Mutating a minibinder against a CheY-like response regulator

The target is a CheY-like response regulator from Alphaproteobacteria: MDDTALAAQTVLIVEDDYYLAFDTADALRDAGAGILGPFPTEEKAMDAIRLGRPSAAVLDINLGNGPSFRLARLLKERGVPFLFLTGYDEEVIPSDLNDALRLQKPIAPREIVASLAWRRQGSA

The starting binder has 71 residues: SDILAELAYYENEEDAAEALKEIFREWKAAEGEEEEDEEVDEDDPEWQRFKPRMLRPYRKYRKEYLAALAQ

Predicted starting complex, target first:
Amino acid sequence: MDDTALAAQTVLIVEDDYYLAFDTADALRDAGAGILGPFPTEEKAMDAIRLGRPSAAVLDINLGNGPSFRLARLLKERGVPFLFLTGYDEEVIPSDLNDALRLQKPIAPREIVASLAWRRQGSA
Amino acid sequence: SDILAELAYYENEEDAAEALKEIFREWKAAEGEEEEDEEVDEDDPEWQRFKPRMLRPYRKYRKEYLAALAQ
Repeated sequence: MDDTALAAQTVLIVEDDYYLAFDTADALRDAGAGILGPFPTEEKAMDAIRLGRPSAAVLDINLGNGPSFRLARLLKERGVPFLFLTGYDEEVIPSDLNDALRLQKPIAPREIVASLAWRRQGSA
Repeated sequence: SDILAELAYYENEEDAAEALKEIFREWKAAEGEEEEDEEVDEDDPEWQRFKPRMLRPYRKYRKEYLAALAQ
């Protein structure tokens, strides 16, 4: 993995599986990114973005309190690109958020990093 | 802020591990399994797996910091 692939990026992570959350943070740091979080709940993440501004986000759809899309809508409104982590359930995402990249679990942290790095490059 | 990177500012592993208990409680409360203020049971199998895994970044960054100071 290119250790500068995500240089100058700050990535918000919202995921309640702490192994995946912290392993993803480690992988993102290894690719040059700063980390906002990781956070186990949407509420904690929303509090944090009042003080810090991510340039990208990784959002688990299936947090412990059920699916919530308030944070995703806020990020979309602010022009912050994000991706969703999904289970096998493919019909949860509202149509106004349907253009976000979706990565189905189980997923390796390095594949999350690769998806964000590809998106940063745009058309490559 | 980066929650695990901030652990490197604790002067010793014991203090970093204590801070990790707060993080662990946060994750457990978010899953709805336990109350946020419940004390962490040192014998909890999930805690026993969480602690050493999450202290690995602390040990790495703290070692690098101390090595830089020693030069």

The target site combines helical aromatics (Tyr18, Tyr19, Phe22), charged residues (Asp16, Asp23, Asp26, Arg29, Asp30, Lys44), and a strand and loop spanning Gly34 to Thr41. Every structure and outcome here is a computed prediction, not a laboratory measurement. Each variant is compared with its parent, the best design so far, and residues belong to the binder unless assigned to the target.

Ile3 rests against target Gly37, their backbones hydrogen-bonded. Does p.Ile3Val retain less affinity than the parent? No, predicted affinity is about the same, and the parent stays. Valine touches target Phe22 and Gly37 and keeps the bond, which needs no side-chain atom.

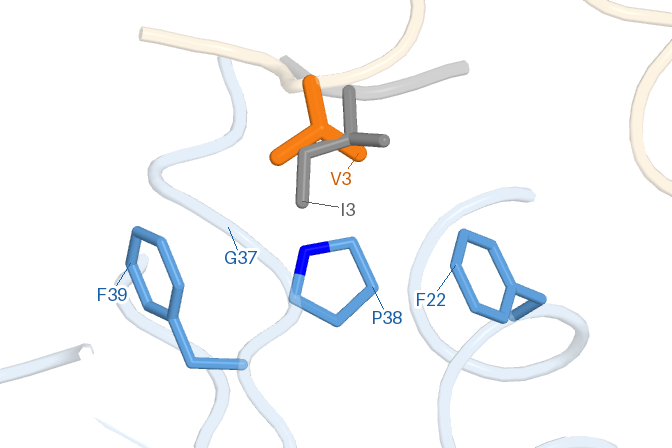
p.Ile3Val beside target Phe22 and Gly37, with the old side chain gray, the new orange and the target blue. Only one of the repeated predictions is pictured each time, with dashes for its possible hydrogen bonds; the text follows the consensus of the predictions, so the two can differ.

Leu4 contacts target Phe22 and Ala30 target Pro40, while Ala5 and Lys60 graze target Arg29 and Asp30, respectively. Would p.Leu4Ile/p.Ala5Met/p.Ala30Lys/p.Lys60Ala be expected to raise or lower binding? Lower it, most likely. No reliable pose emerges, so contacts cannot identify the cause.

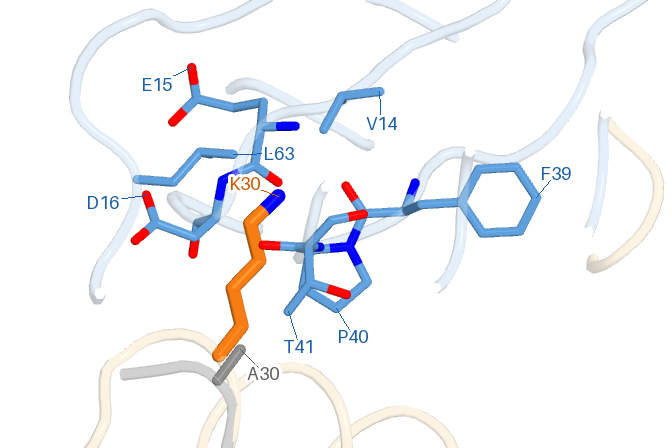
p.Ala30Lys, overlaid on the parent's pose, near target Asp16 and Pro40.

Pro57, in helix 3, only brushes target Asp26. Should p.Pro57His be considered a gain-of-binding variant? Yes, the predicted gain is large, and it becomes the parent. Histidine hydrogen-bonds to target Asp23 and lies against target Asp26, while Leu4 gains target Ala25 and Asp26. Histidine probably suits this acidic patch, and removing proline may also steady the helix.

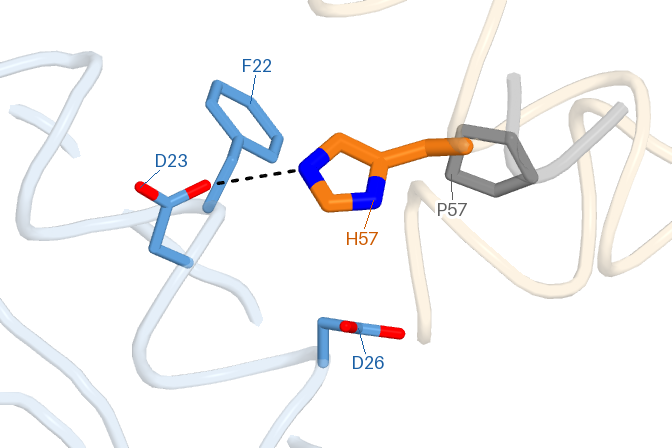
p.Pro57His beside target Phe22, Asp23 and Asp26.

Ser1 bonds to target Gly37, Leu4 meets the target helix, Ala30 touches target Pro40, and Trp27 nestles among target Asp16, Tyr18, Phe22 and Pro38 to Pro40. Could p.Ser1Thr/p.Leu4Tyr/p.Trp27Ser/p.Ala30Tyr weaken the interaction? Yes, it is predicted to weaken greatly, leaving no dependable pose. Losing the large ring at 27 is a plausible cause, though not an isolated one.

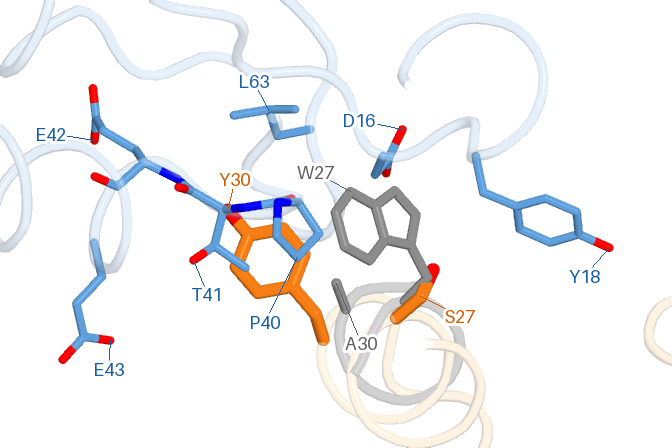
p.Trp27Ser/p.Ala30Tyr, overlaid on the parent's pose, near target Asp16, Tyr18 and Pro40.

Arg49, in helix 3, hydrogen-bonds to target Tyr19. Does p.Arg49Val retain less affinity than the parent? Yes, far less is predicted. Valine still touches that tyrosine but cannot bond to its hydroxyl, suggesting that a longer, polar side chain fits better.

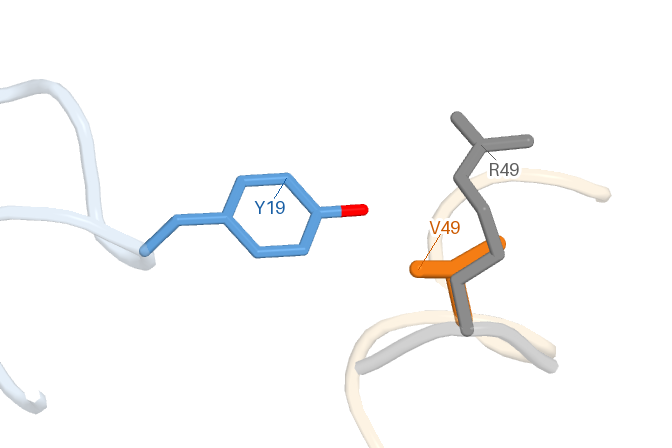
p.Arg49Val beside target Tyr19.

Glu26 pairs with target Lys44, Glu31 skims target Asp16 and Tyr18, and Tyr61 bonds to target Asp26 and leans on target Arg29. Lys63 has no lasting contact. Would p.Glu26Asp/p.Glu31Leu/p.Tyr61Glu/p.Lys63Pro raise or lower binding? A steep fall is expected. Leu31 reaches target Asp16, but the salt bridge at 26 disappears. Glu61 pairs with target Arg29 yet sits near the like charge of target Asp26. That repulsion and a proline within helix 3 may both contribute.

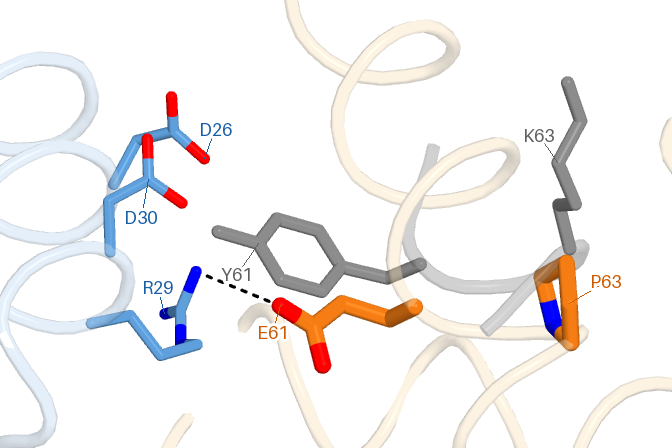
p.Tyr61Glu/p.Lys63Pro with target Asp26, Arg29 and Asp30.

Ile3 now touches target Phe22, Gly37 and Pro38. Should p.Ile3Leu count as a gain of binding? No, it loses predicted binding. Leucine keeps the same partners and backbone bond, so contacts do not explain the loss. Since valine is tolerated in the starting design, branching near the backbone may matter.

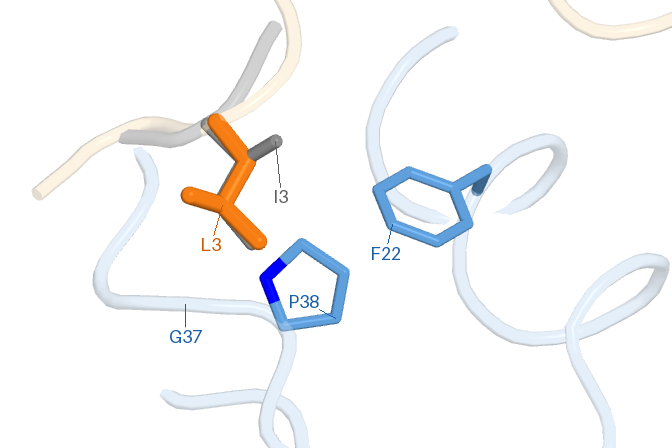
p.Ile3Leu beside target Phe22, Gly37 and Pro38.

Ala8 has no stable target partner, while Arg53 lies on target Tyr19 and forms a salt bridge with target Asp23. Could p.Ala8Gly/p.Arg53Met weaken the interaction? Unlikely; the modelled interaction strengthens, and both mutations carry forward. Met53 gives up the bridge and covers target Tyr18 and Tyr19, and Glu46 also reaches target Tyr18. Flexible, nonpolar methionine plausibly suits these rings, although neither mutation is tested alone.

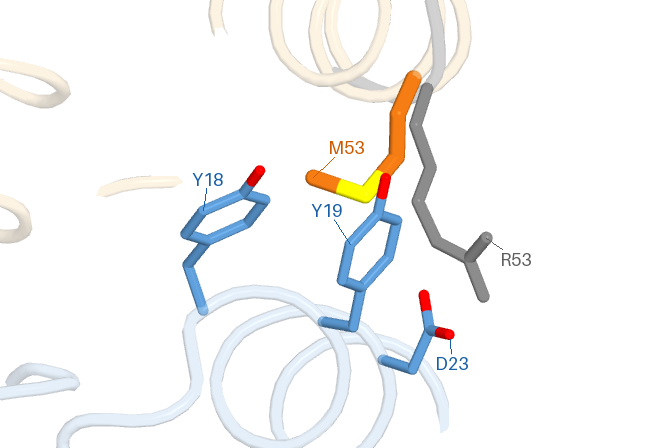
p.Arg53Met beside target Tyr18, Tyr19 and Asp23.

Ala5 grazes target Arg29, and Glu31 now has no consistent contact. Does p.Ala5Gly/p.Glu31Ser retain less affinity? No, computed affinity is similar, and the parent stays. Both new residues remain peripheral, which probably explains the indifference.

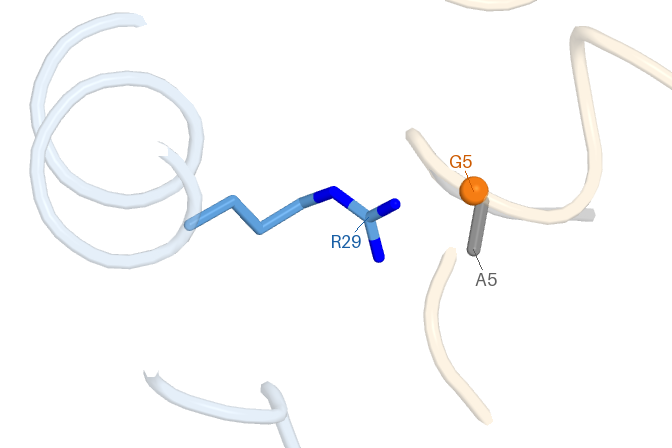
p.Ala5Gly near target Arg29.

Lys63, in helix 3, makes no sustained contact with the target. Would p.Lys63Ala be expected to raise or lower binding? Neither; it likely changes little and is not kept. Alanine finds no partner either.

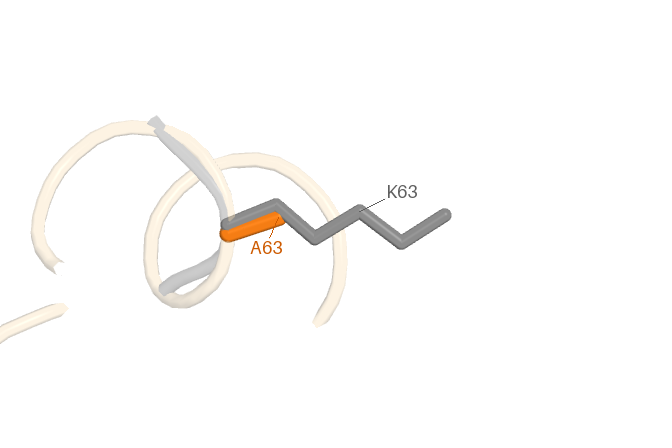
p.Lys63Ala, with no target residue close enough to draw.

Asp2 pairs with target Arg29 and bonds to the backbone of target Ile35, next to Ile3 on target Gly37. Is p.Asp2Tyr/p.Ile3Leu a gain-of-binding variant? No, the predicted loss is large. Tyr2 meets target Phe39 instead, and Leu3 disengages. Leucine alone preserves its contacts in an earlier parent, so losing aspartate's polar anchors probably adds to the damage.

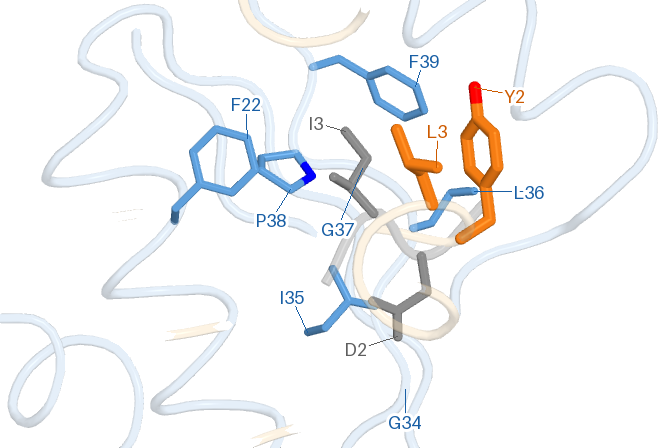
p.Asp2Tyr/p.Ile3Leu with target Ile35, Gly37 and Phe39.

Trp27 sits between the target's aromatic helix and loop, Ala30 on target Pro40, Met53 on both target tyrosines, and Tyr61 at target Asp26 and Arg29. Could p.Trp27Phe/p.Ala30Gly/p.Met53Phe/p.Tyr61Glu weaken the interaction? Yes, severely, by prediction. The binder shifts: Phe27 reaches less of the target, Gly30 merely skims target Thr41, Phe53 meets target Tyr19, Phe22 and Asp23, and Glu61 loses contact. Ser1 and Asp2 lose bonds too, so blame cannot be placed on one mutation.

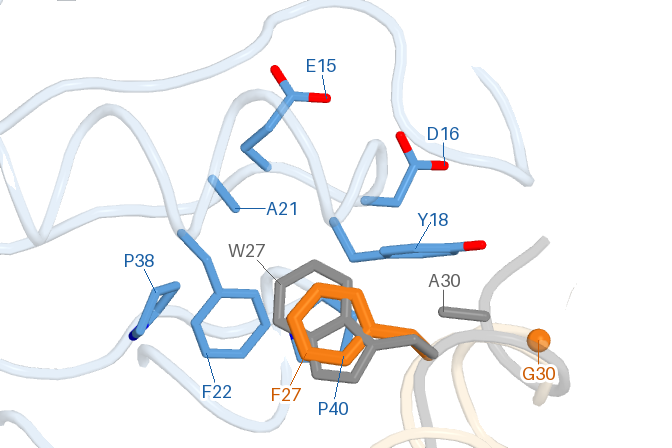
p.Trp27Phe/p.Ala30Gly with target Tyr18, Phe22 and Pro40.

Glu64, in helix 3, forms a salt bridge with target Arg29. Does p.Glu64Arg retain less affinity? No, about the same is predicted, and the parent stays. Arginine faces the like charge of target Arg29 but pairs with target Asp30, apparently an even exchange.

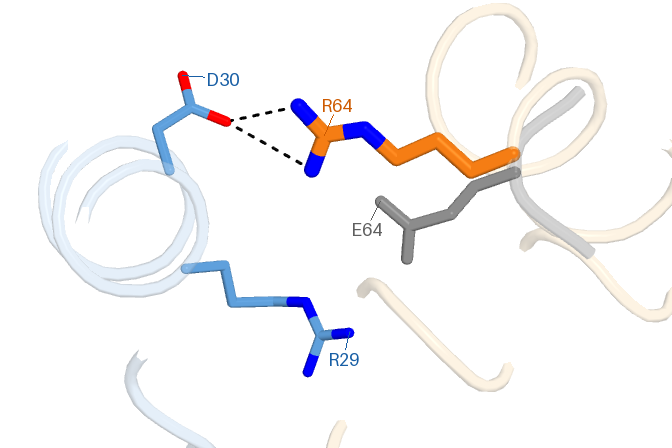
p.Glu64Arg beside target Arg29 and Asp30.

Glu26 touches target Pro40 and pairs with target Lys44, while Phe50 rests on target Tyr18. Would p.Glu26Trp/p.Phe50Ala raise or lower binding? It is expected to lower it sharply. Trp26 spreads over target Phe39, Pro40 and Lys44 without a salt bridge, and Ala50 still touches target Tyr18. Either the lost charge pair or the lost ring could be responsible.

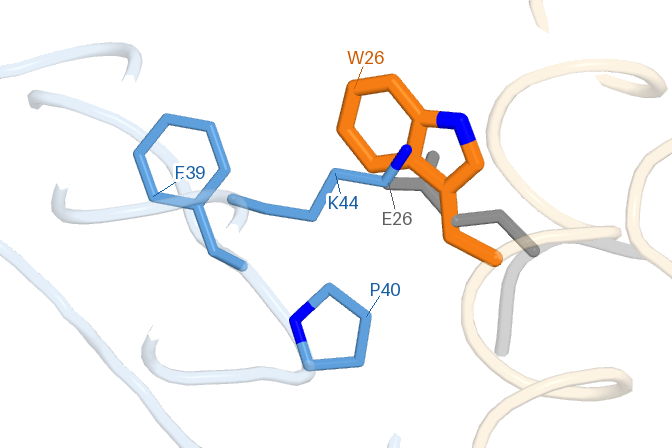
p.Glu26Trp beside target Phe39, Pro40 and Lys44.

Trp27, in helix 2, contacts target Glu15, Asp16, Tyr18, Ala21, Phe22 and Pro38 to Pro40. Should p.Trp27Tyr be considered a gain of binding? No, predicted binding is neutral, and tryptophan stays. Tyrosine retains target Asp16, Tyr18, Phe22 and Pro40, suggesting that its ring covers the essential part of this surface.

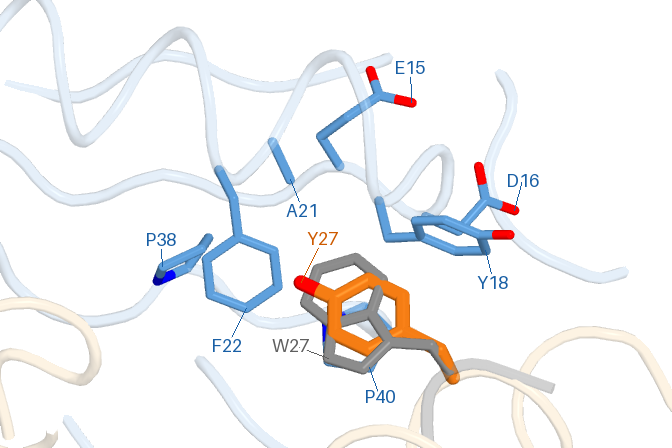
p.Trp27Tyr among target Asp16, Tyr18, Phe22 and Pro40.

Lys28 and Glu31 in helix 2 and Glu34 in a loop lack steady partners, and Arg49 now only brushes target Tyr19. Could p.Lys28Met/p.Glu31Leu/p.Glu34Leu/p.Arg49Glu weaken the interaction? Unlikely; it is predicted to strengthen it, and this becomes the parent. Leu31 settles against target Asp16 and Pro40, and Glu49 restores a hydrogen bond to target Tyr19. Met28 and Leu34 stay unengaged, making 31 and 49 the likelier contributors. Neither is isolated, and Leu31 also appears in an earlier losing combination.

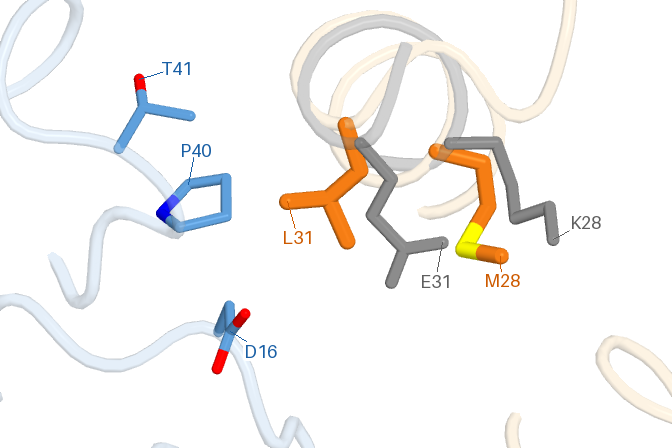
p.Glu31Leu/p.Lys28Met with target Asp16, Pro40 and Thr41, the earlier binder overlaid on the variant's pose.

Tyr9, in helix 1, has no regular target contact. Does p.Tyr9Lys retain less affinity? No, modelled affinity holds level, and the parent stays. Lysine also remains unengaged, presumably why little changes.

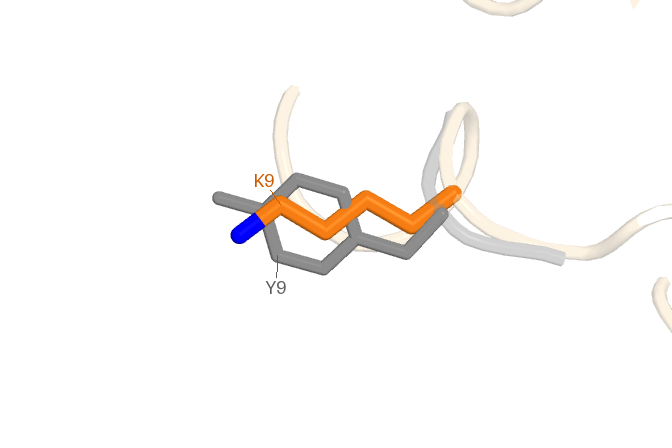
p.Tyr9Lys, with no target residue near enough to show.

Glu46 hydrogen-bonds to target Tyr18, and Glu49 to target Tyr19. Would p.Glu46Tyr/p.Glu49Val raise or lower binding? A large drop is expected. Tyr46 hardly reaches target Tyr18, while Val49 touches both target tyrosines without bonding. Lost hydrogen bonds are the likely cause, echoing the earlier valine at 49.

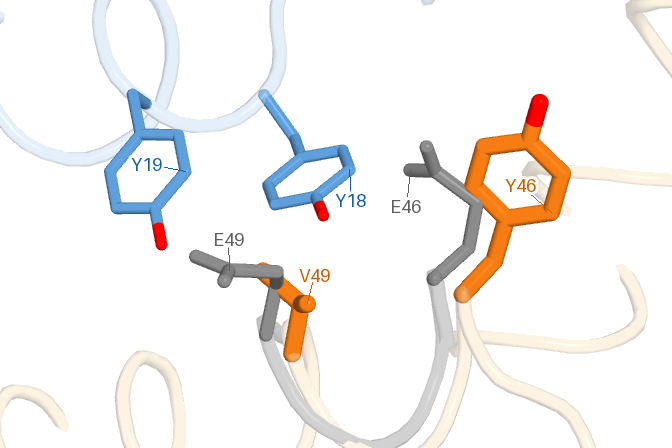
p.Glu46Tyr/p.Glu49Val beside target Tyr18 and Tyr19.

Asp2 holds target Arg29 and Ile35, Glu46 bonds to target Tyr18, Met54 touches target Phe22, and Glu64 pairs with target Arg29. Is p.Asp2Trp/p.Glu46Tyr/p.Met54Ile/p.Glu64Trp a gain-of-binding variant? No, predicted binding falls heavily. Ile54 keeps target Phe22 and Trp64 meets target Asp30, but Trp2 only grazes target Gly37 and Pro38, and Tyr46 disengages. Both salt bridges and the backbone bonds to target Gly37 vanish, suggesting that bulk cannot replace these polar links.

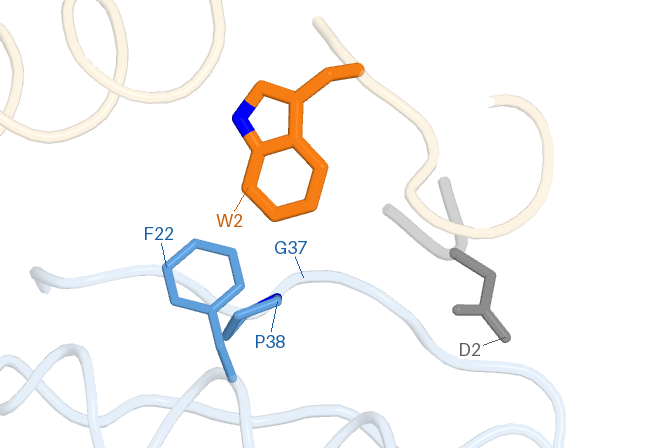
p.Asp2Trp with target Phe22, Gly37 and Pro38, the parent overlaid on the variant's pose.

The best design carries p.Ala8Gly/p.Lys28Met/p.Glu31Leu/p.Glu34Leu/p.Arg49Glu/p.Arg53Met/p.Pro57His. Its interface is confidently modelled, and it is predicted to bind far better than the start.

Its sequence is: SDILAELGYYENEEDAAEALKEIFREWMAALGELEEDEEVDEDDPEWQEFKPMMLRHYRKYRKEYLAALAQ

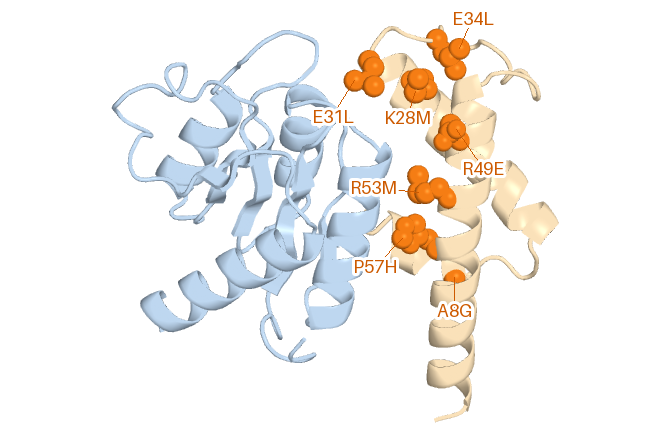
The final complex, with the target pale blue, the binder pale orange and side chains changed from the start as orange spheres.

The predictions favor a binder whose N-terminus bonds along the backbone of target Ile35 and Gly37, with aspartate at 2 pairing with target Arg29 and isoleucine or valine at 3. They favor tryptophan or tyrosine at 27, and nonpolar cover for the target's aromatics, supplied here by Leu4, Phe50, Met53 and Met54, with Leu31 against target Pro40.

Along helix 3, they favor hydrogen-bonding side chains: Glu46 and Glu49 for the target tyrosines, Tyr61 for target Asp26, and His57, the clearest single gain, for target Asp23. Lys60 pairs with target Asp26 and Asp30, while position 64 accepts either charge. They disfavor leucine at 3, valine at 49 and proline at 57. On the weaker evidence of combined mutations, they also disfavor aromatics at 2 or 46, small residues at 27 or 50, and glutamate at 61.